User: A tyrosine on one of the target's loops is hydrogen-bonded to the nanobody's CDR2. The target is a Thoeris anti-defense 2-like domain-containing protein from Lactobacillaceae.

Target sequence: MNFGKAIEALKQGYKVARKGWNGKNQYIQYIPSKILNKQLKHDEKYTFSDVLAIKTSNDVIQVGWLATQTDMLAQDWEILPAMAIN

Starting nanobody: DVQLQESGGGLVQAGGSLRLSCAASGSLDDFIVTGWWRQAPGKEREFVARISFNGRTELADSVKGRFTISIDSAENTLALQMNRLKPEDTAVYYCFADVFDSYWGQGTQVTVSS

This is the structural model for those sequences.
Amino acid sequence: MNFGKAIEALKQGYKVARKGWNGKNQYIQYIPSKILNKQLKHDEKYTFSDVLAIKTSNDVIQVGWLATQTDMLAQDWEILPAMAIN
Amino acid sequence: DVQLQESGGGLVQAGGSLRLSCAASGSLDDFIVTGWWRQAPGKEREFVARISFNGRTELADSVKGRFTISIDSAENTLALQMNRLKPEDTAVYYCFADVFDSYWGQGTQVTVSS
Repeated sequence: MNFGKAIEALKQGYKVARKGWNGKNQYIQYIPSKILNKQLKHDEKYTFSDVLAIKTSNDVIQVGWLATQTDMLAQDWEILPAMAIN
Repeated sequence: DVQLQESGGGLVQAGGSLRLSCAASGSLDDFIVTGWWRQAPGKEREFVARISFNGRTELADSVKGRFTISIDSAENTLALQMNRLKPEDTAVYYCFADVFDSYWGQGTQVTVSS
């Protein structure tokens, strides 16, 4: 699927990955600001926005995934099924 | 550590109704997605229903129009209303929740008899 469809899937709580990542166990997840603001201790002066995060192949969660132009134009996006992740 | 506990399973006649509930050790508002899967004897676990953080729902085609998923934020419970039950709905029903990782309950048996 294209990047636009991947973004819509993310907003529905699906995890997405590119087929070209070749089973690196890497995916993108949409994190609503409500969850970040509740779970992360922070100064009341500032709040988190909605973000995309990447779970890397090294099991690091990087908050603030930066899509490249190549990622945005890609058509090899796929939804990860919840059962396949277990 | 997240713990999920299902309740409301049991034996019901075909055409009947059941309401499953799932309680979490933390707030259900902390999850990106919550939902239900089921596993019939000798079959793989299959998707039933999910609800996302923005309130959007998705149901499996086999249960659309019969099942409804909802969250009661005041009681901090996830519910599955199951109407017009069929024998093929017989399975162990699992609650799940997802935020970074997936968490699963122990399951509750639903048996639909004719």

How should I read the trials?

Expert: The structures and binding effects all come from computation, not measurement. Each trial is compared with the baseline, the best design so far. Mutations are always in the binder, numbered sequentially along its chain rather than by an antibody scheme.

User: R50 in CDR2 hydrogen-bonds to that tyrosine, Y14, and to the target's Q12 and G13 backbone. D98 in CDR3 forms a salt bridge with target K15 and a hydrogen bond with Q29. Could R50→M/D98→E cost the binder some grip?

Expert: No, the predicted grip stays about the same, so the baseline stands. M50 only grazes target A82, while E98 keeps the salt bridge but loses Q29. New contacts elsewhere, including binder V99 against target Q39, may compensate.

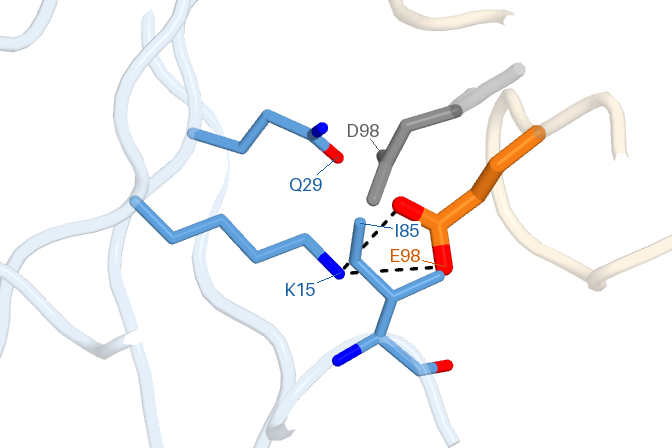
D98→E near target K15, Q29 and I85, with the old side chain gray, the new one orange and target residues blue. In every panel, a dashed line is a polar contact in that particular model; the description keeps to bonds found in a majority of the models.

User: F31 in CDR1 barely reaches target I35. Is F31→Y/D98→E expected to increase affinity?

Expert: No real change is expected. Y31 stays peripheral, and E98 again pairs with target K15, suggesting that either acid can serve there.

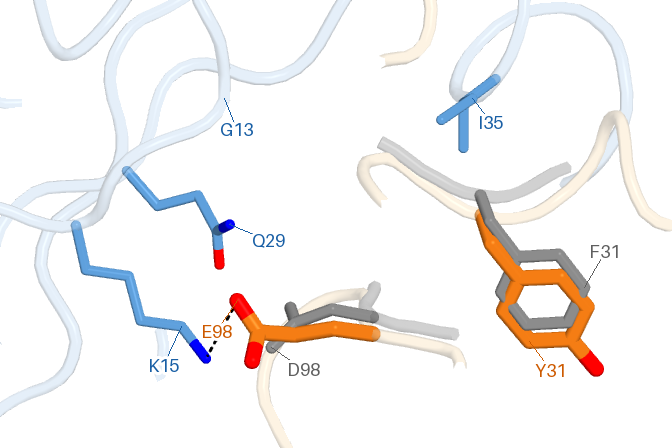
F31→Y/D98→E with target G13, K15, Q29 and I35.

User: F53 in CDR2 rests against target K11, Y30 and P32. Would F53→I/D98→W, which also replaces K15's partner, be a gain or a loss?

Expert: A predicted loss, with no reliable binding pose. Removing the ring or swapping the acid for a bulky side chain could each be responsible.

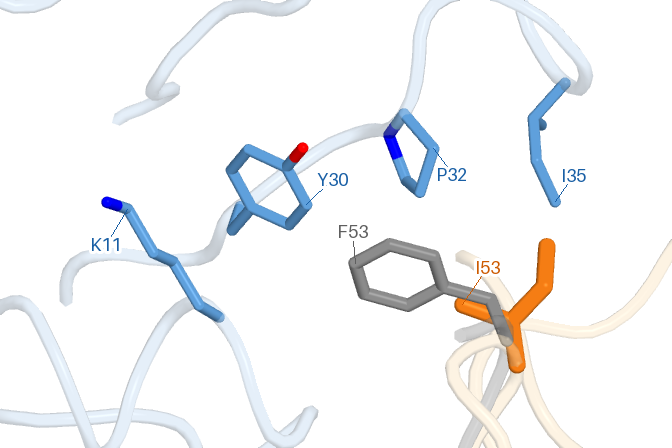
F53→I with target K11, Y30, P32 and I35.

User: In CDR1, D30 forms a salt bridge with target K38, and I32 contacts G13, Q29 and P32. Should D30→G/I32→L go into affinity maturation?

Expert: It is optional; predicted binding seems unaffected, and the baseline stays. G30's backbone bonds to target Q39, and L32 meets Q29, I31, P32 and I35. Binder D29 takes over the K38 salt bridge, which may cushion the change.

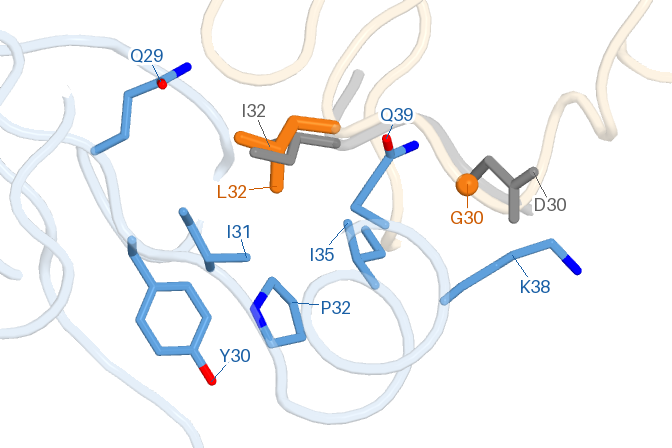
D30→G/I32→L with target Q29, I31, P32, I35, K38 and Q39.

User: Assess whether F53→Y alone, at the ring facing target K11, Y30 and P32, is likely to gain or lose affinity.

Expert: Likely neither; predicted affinity holds. Y53 stays against Y30 and P32 and bonds to the K11 backbone, but binder N54 loses its own bond there. It looks like an even exchange.

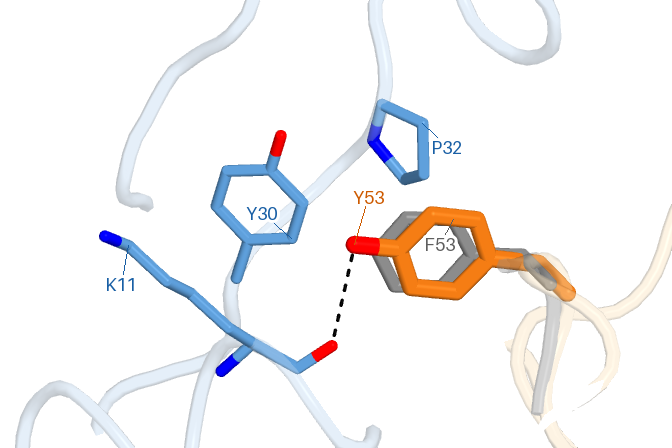
F53→Y with target K11, Y30 and P32.

User: D29 in CDR1 only skims target K34 and I35. Is D29→Y likely to hurt the interaction?

Expert: No, the modelled interaction stays much the same. Y29 hardly reaches I35, so this position probably contributes little here.

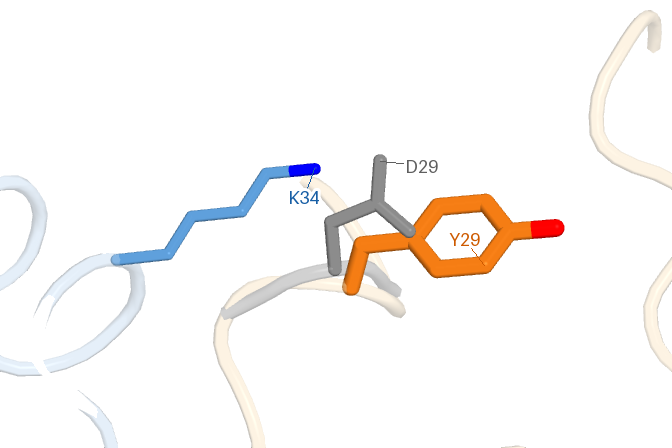
D29→Y near target K34.

User: F100 in CDR3 lies against target I31 and I61, and its backbone bonds to K15, Y27 and Q29. Could F100→D loosen the grip?

Expert: Yes, the predicted grip loosens, and no dependable pose emerges. A short, charged side chain is probably a poor match for those isoleucines.

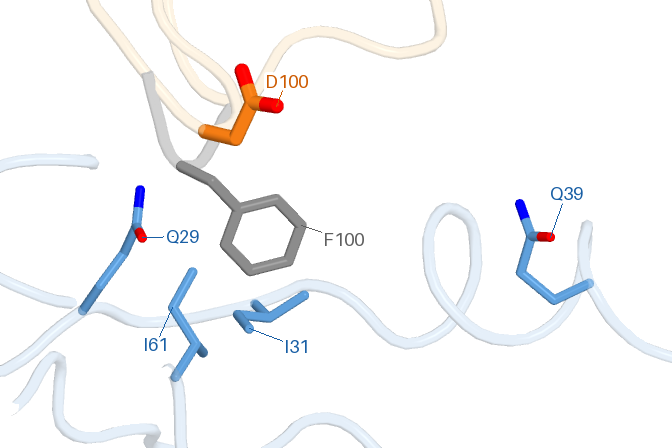
F100→D with target Q29, I31, Q39 and I61.

User: E58 in CDR2 hydrogen-bonds to target Y14, as does R50. Is R50→F/E58→W expected to raise affinity?

Expert: No; a decrease is expected, and the binder cannot be placed with confidence. Since an earlier variant tolerates M50, crowding by the rings or losing both polar partners of Y14 is a likelier cause than losing arginine alone.

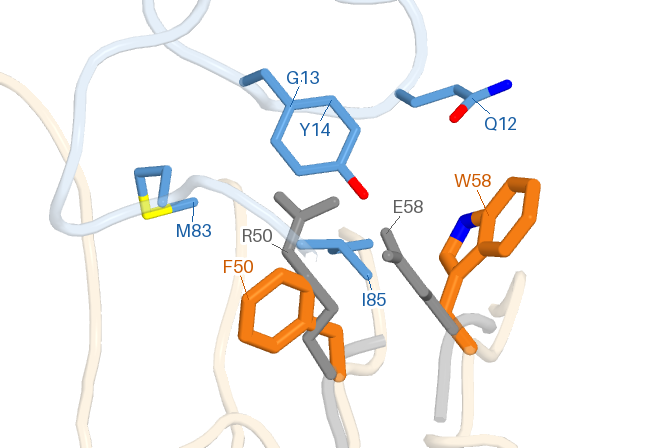
R50→F/E58→W with target Q12, G13, Y14, M83 and I85.

User: Would F31→L/F100→N, replacing the rings near target I35 and against I31 and I61, be a gain or a loss?

Expert: A loss in the prediction, which leaves the pose uncertain. The resemblance to F100→D points to the missing ring at 100, though L31 cannot be excluded.

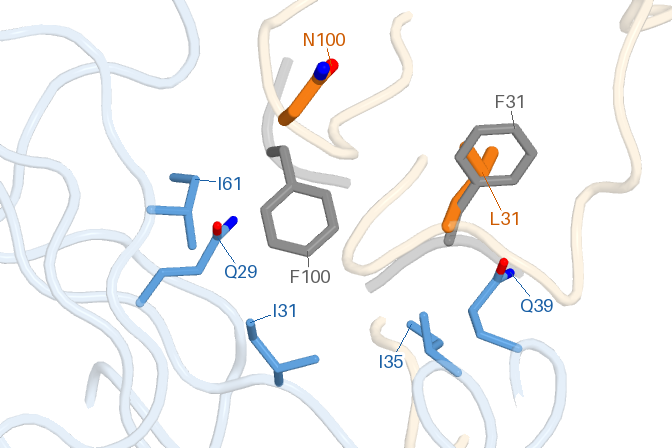
F31→L/F100→N with target Q29, I31, I35, Q39 and I61.

User: R56 in CDR2 brushes target Q12, and F100 covers I31 and I61. Should R56→K/F100→Y go into maturation?

Expert: Yes; it seems to boost predicted binding and becomes the baseline. Y100 preserves the backbone bonds and isoleucine contacts, while also touching and hydrogen-bonding to target Q39. K56 settles against Q12. Tyrosine plausibly suits a greasy patch with a polar rim, but either mutation could contribute.

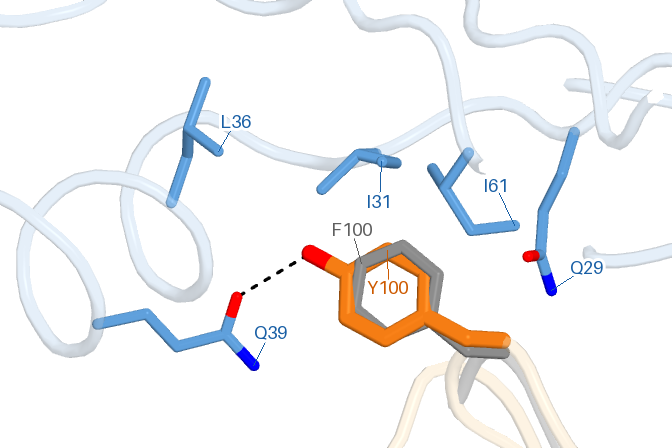
F100→Y with target Q29, I31, L36, Q39 and I61.

User: V99 in CDR3 barely meets target I35 and Q39, while F53 faces K11, Y30 and P32. Assess F53→Y/V99→L.

Expert: It is predicted to gain affinity, and both mutations join the baseline. L99 reaches I35, Y53 bonds to the K11 backbone in place of binder N54, and binder S52 gains a bond to the Q12 backbone. Because F53→Y alone is neutral in the starting design, the longer leucine is the likelier contributor.

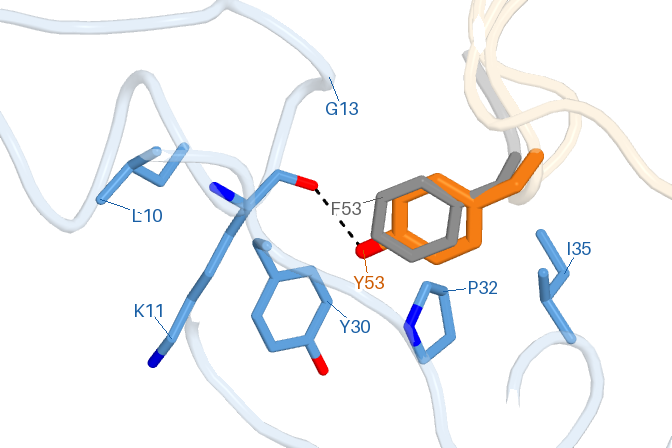
F53→Y with target K11, G13, Y30, P32 and I35.

User: I32 now touches target G13, Q29, I31 and P32. Is I32→V likely to hurt?

Expert: No, it is predicted to help, and it enters the baseline. V32 keeps only the Q29 contact, so the contacts do not explain the gain.

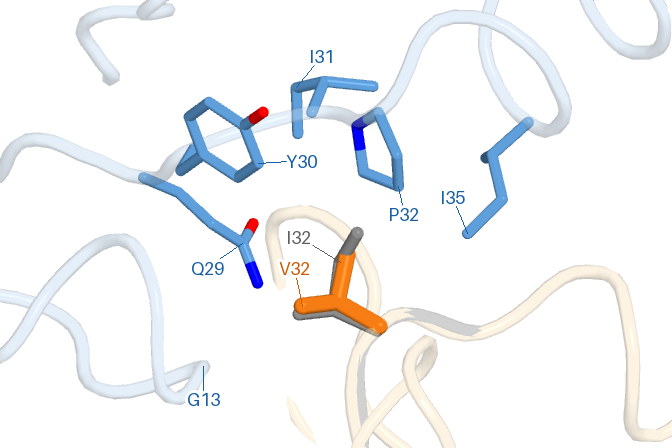
I32→V with target G13, Q29, Y30, I31, P32 and I35.

User: R50 bonds to target Y14 and the Q12 backbone, and Y53 sits on K11, Y30 and P32. Could R50→K/Y53→Q cost some grip?

Expert: Yes, the predicted grip loosens greatly. K50 retains the Q12 bond and rests on Y14 without bonding to it. Q53 leaves the ring's site for target K34 and I35, and binder S52 loses its Q12 bond. Vacating that site may be the larger cost, though the mutations are not separated.

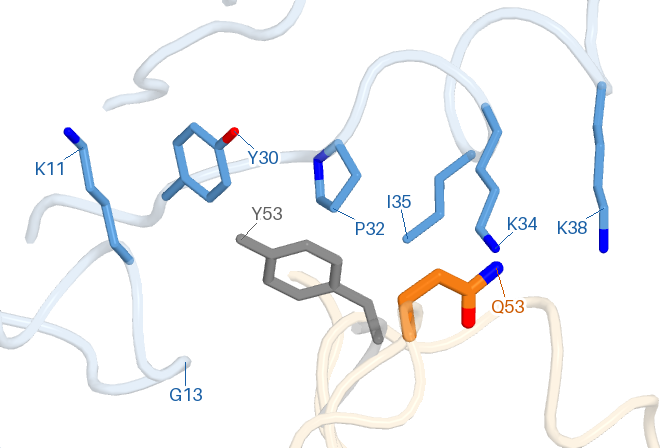
Y53→Q with target K11, Y30, P32, K34 and I35.

User: With Y53 on that same site and D98 bound to target K15 and Q29, is Y53→R/D98→N expected to increase affinity?

Expert: No; a large decrease is expected, without a trustworthy pose. The ring and the charge that pairs with K15 disappear together, and either could matter.

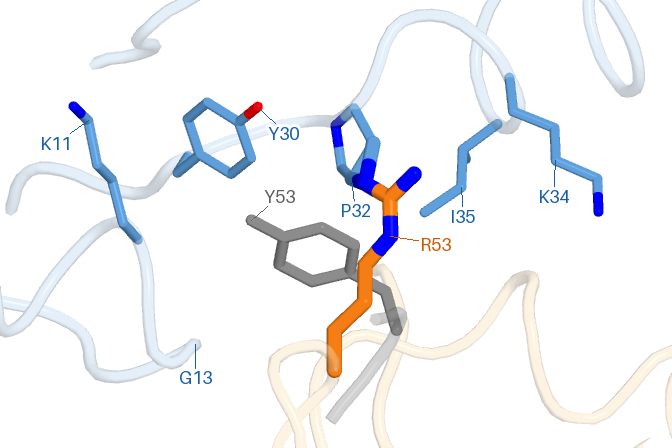
Y53→R with target K11, Y30, P32, K34 and I35.

User: S52 in CDR2 bonds to the target's Q12 backbone, and L99 contacts I35. Would S52→D/L99→M be a gain or a loss?

Expert: A large predicted loss. M99 contacts target I31 and I35, but D52 hardly touches Q12, and binder D98 loses its bond to Q29. A charge beside the target backbone may be unfavorable, or methionine may disturb neighboring D98.

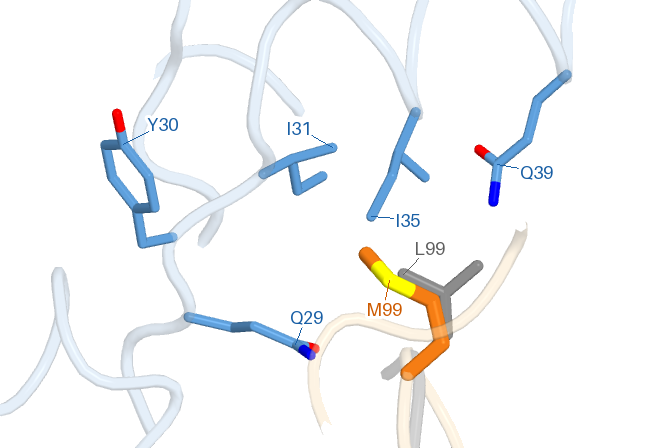
L99→M with target Q29, Y30, I31, I35 and Q39.

User: S52 has that Q12 backbone bond, while E58 touches and bonds to target Y14. Should S52→V/E58→D go into maturation?

Expert: Yes; predicted binding improves, making this the baseline. V52 nestles against Q12, and D58 has no steady target contact. Both old hydrogen bonds thus appear dispensable. Nonpolar packing at 52 may help, but neither mutation is tested alone.

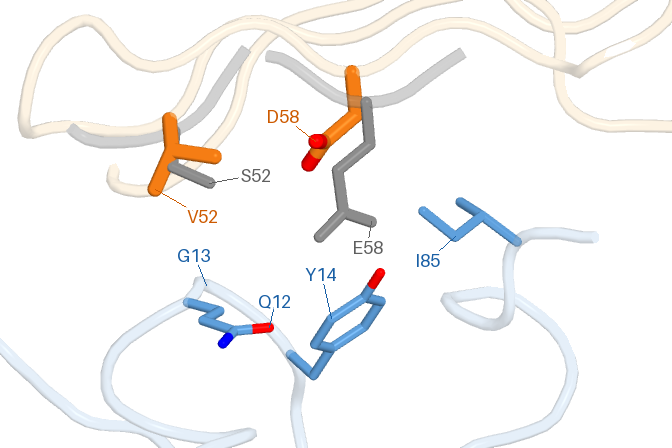
S52→V/E58→D with target Q12, G13, Y14 and I85.

User: V33 in CDR1 lies against target G13, and Y53 against K11, Y30 and P32. Assess V33→M/Y53→Q.

Expert: It is predicted to lose a great deal of affinity. M33 still contacts G13, Q53 shifts to P32 and I35, and binder R50 loses its Q12 backbone bond. Both variants containing Q53 fare much worse, which implicates the missing ring without clearing M33.

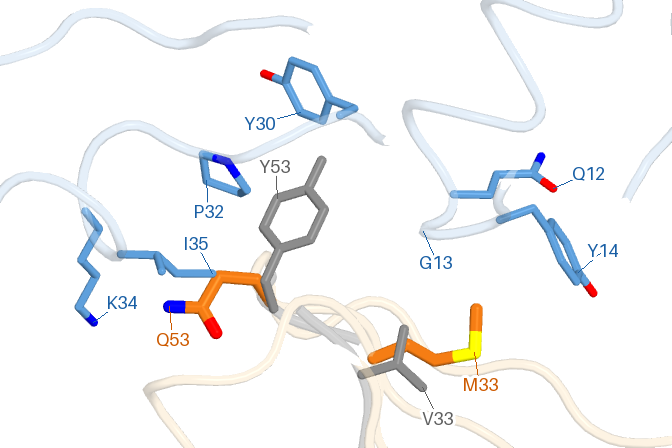
V33→M/Y53→Q with target G13, Y14, Y30, P32 and I35.

User: Which design is best overall?

Expert: The one carrying I32→V/S52→V/F53→Y/R56→K/E58→D/V99→L/F100→Y. Its predicted binding is far better than the start's, and its interface is modelled confidently.

Final sequence: DVQLQESGGGLVQAGGSLRLSCAASGSLDDFVVTGWWRQAPGKEREFVARIVYNGKTDLADSVKGRFTISIDSAENTLALQMNRLKPEDTAVYYCFADLYDSYWGQGTQVTVSS

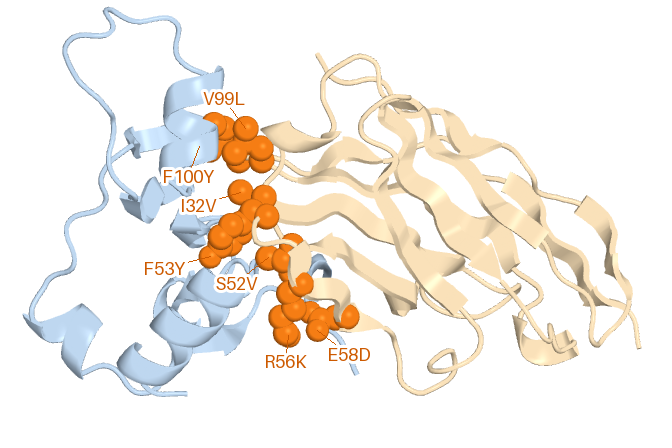
The final complex, with the target pale blue, the binder pale orange and side chains that differ from the start as orange spheres.

User: What does this target want from a binder?

Expert: The predictions favor aromatic rings at binder positions 53 and 100. Y100 covers target I31 and I61 and bonds to Q39, while its backbone engages K15, Y27 and Q29. Tyrosine or phenylalanine at 53 fits against K11, Y30 and P32. They also favor an acid at 98 for target K15, leucine at 99 for I31 and I35, and valine at 32. Valine at 52 and aspartate at 58 are favored as a pair.

Around these, binder R50 engages target Q12 and Y14, D30 pairs with K38, and framework W37 rests on A82, although R50 and D30 can each be replaced in some combinations. Binder positions 29 and 31 tolerate tyrosine.

The predictions argue against small polar residues at 100 and, from paired mutations only, against losing the ring at 53 or the charge at 98, placing bulky rings at both 50 and 58, or combining D52 with M99.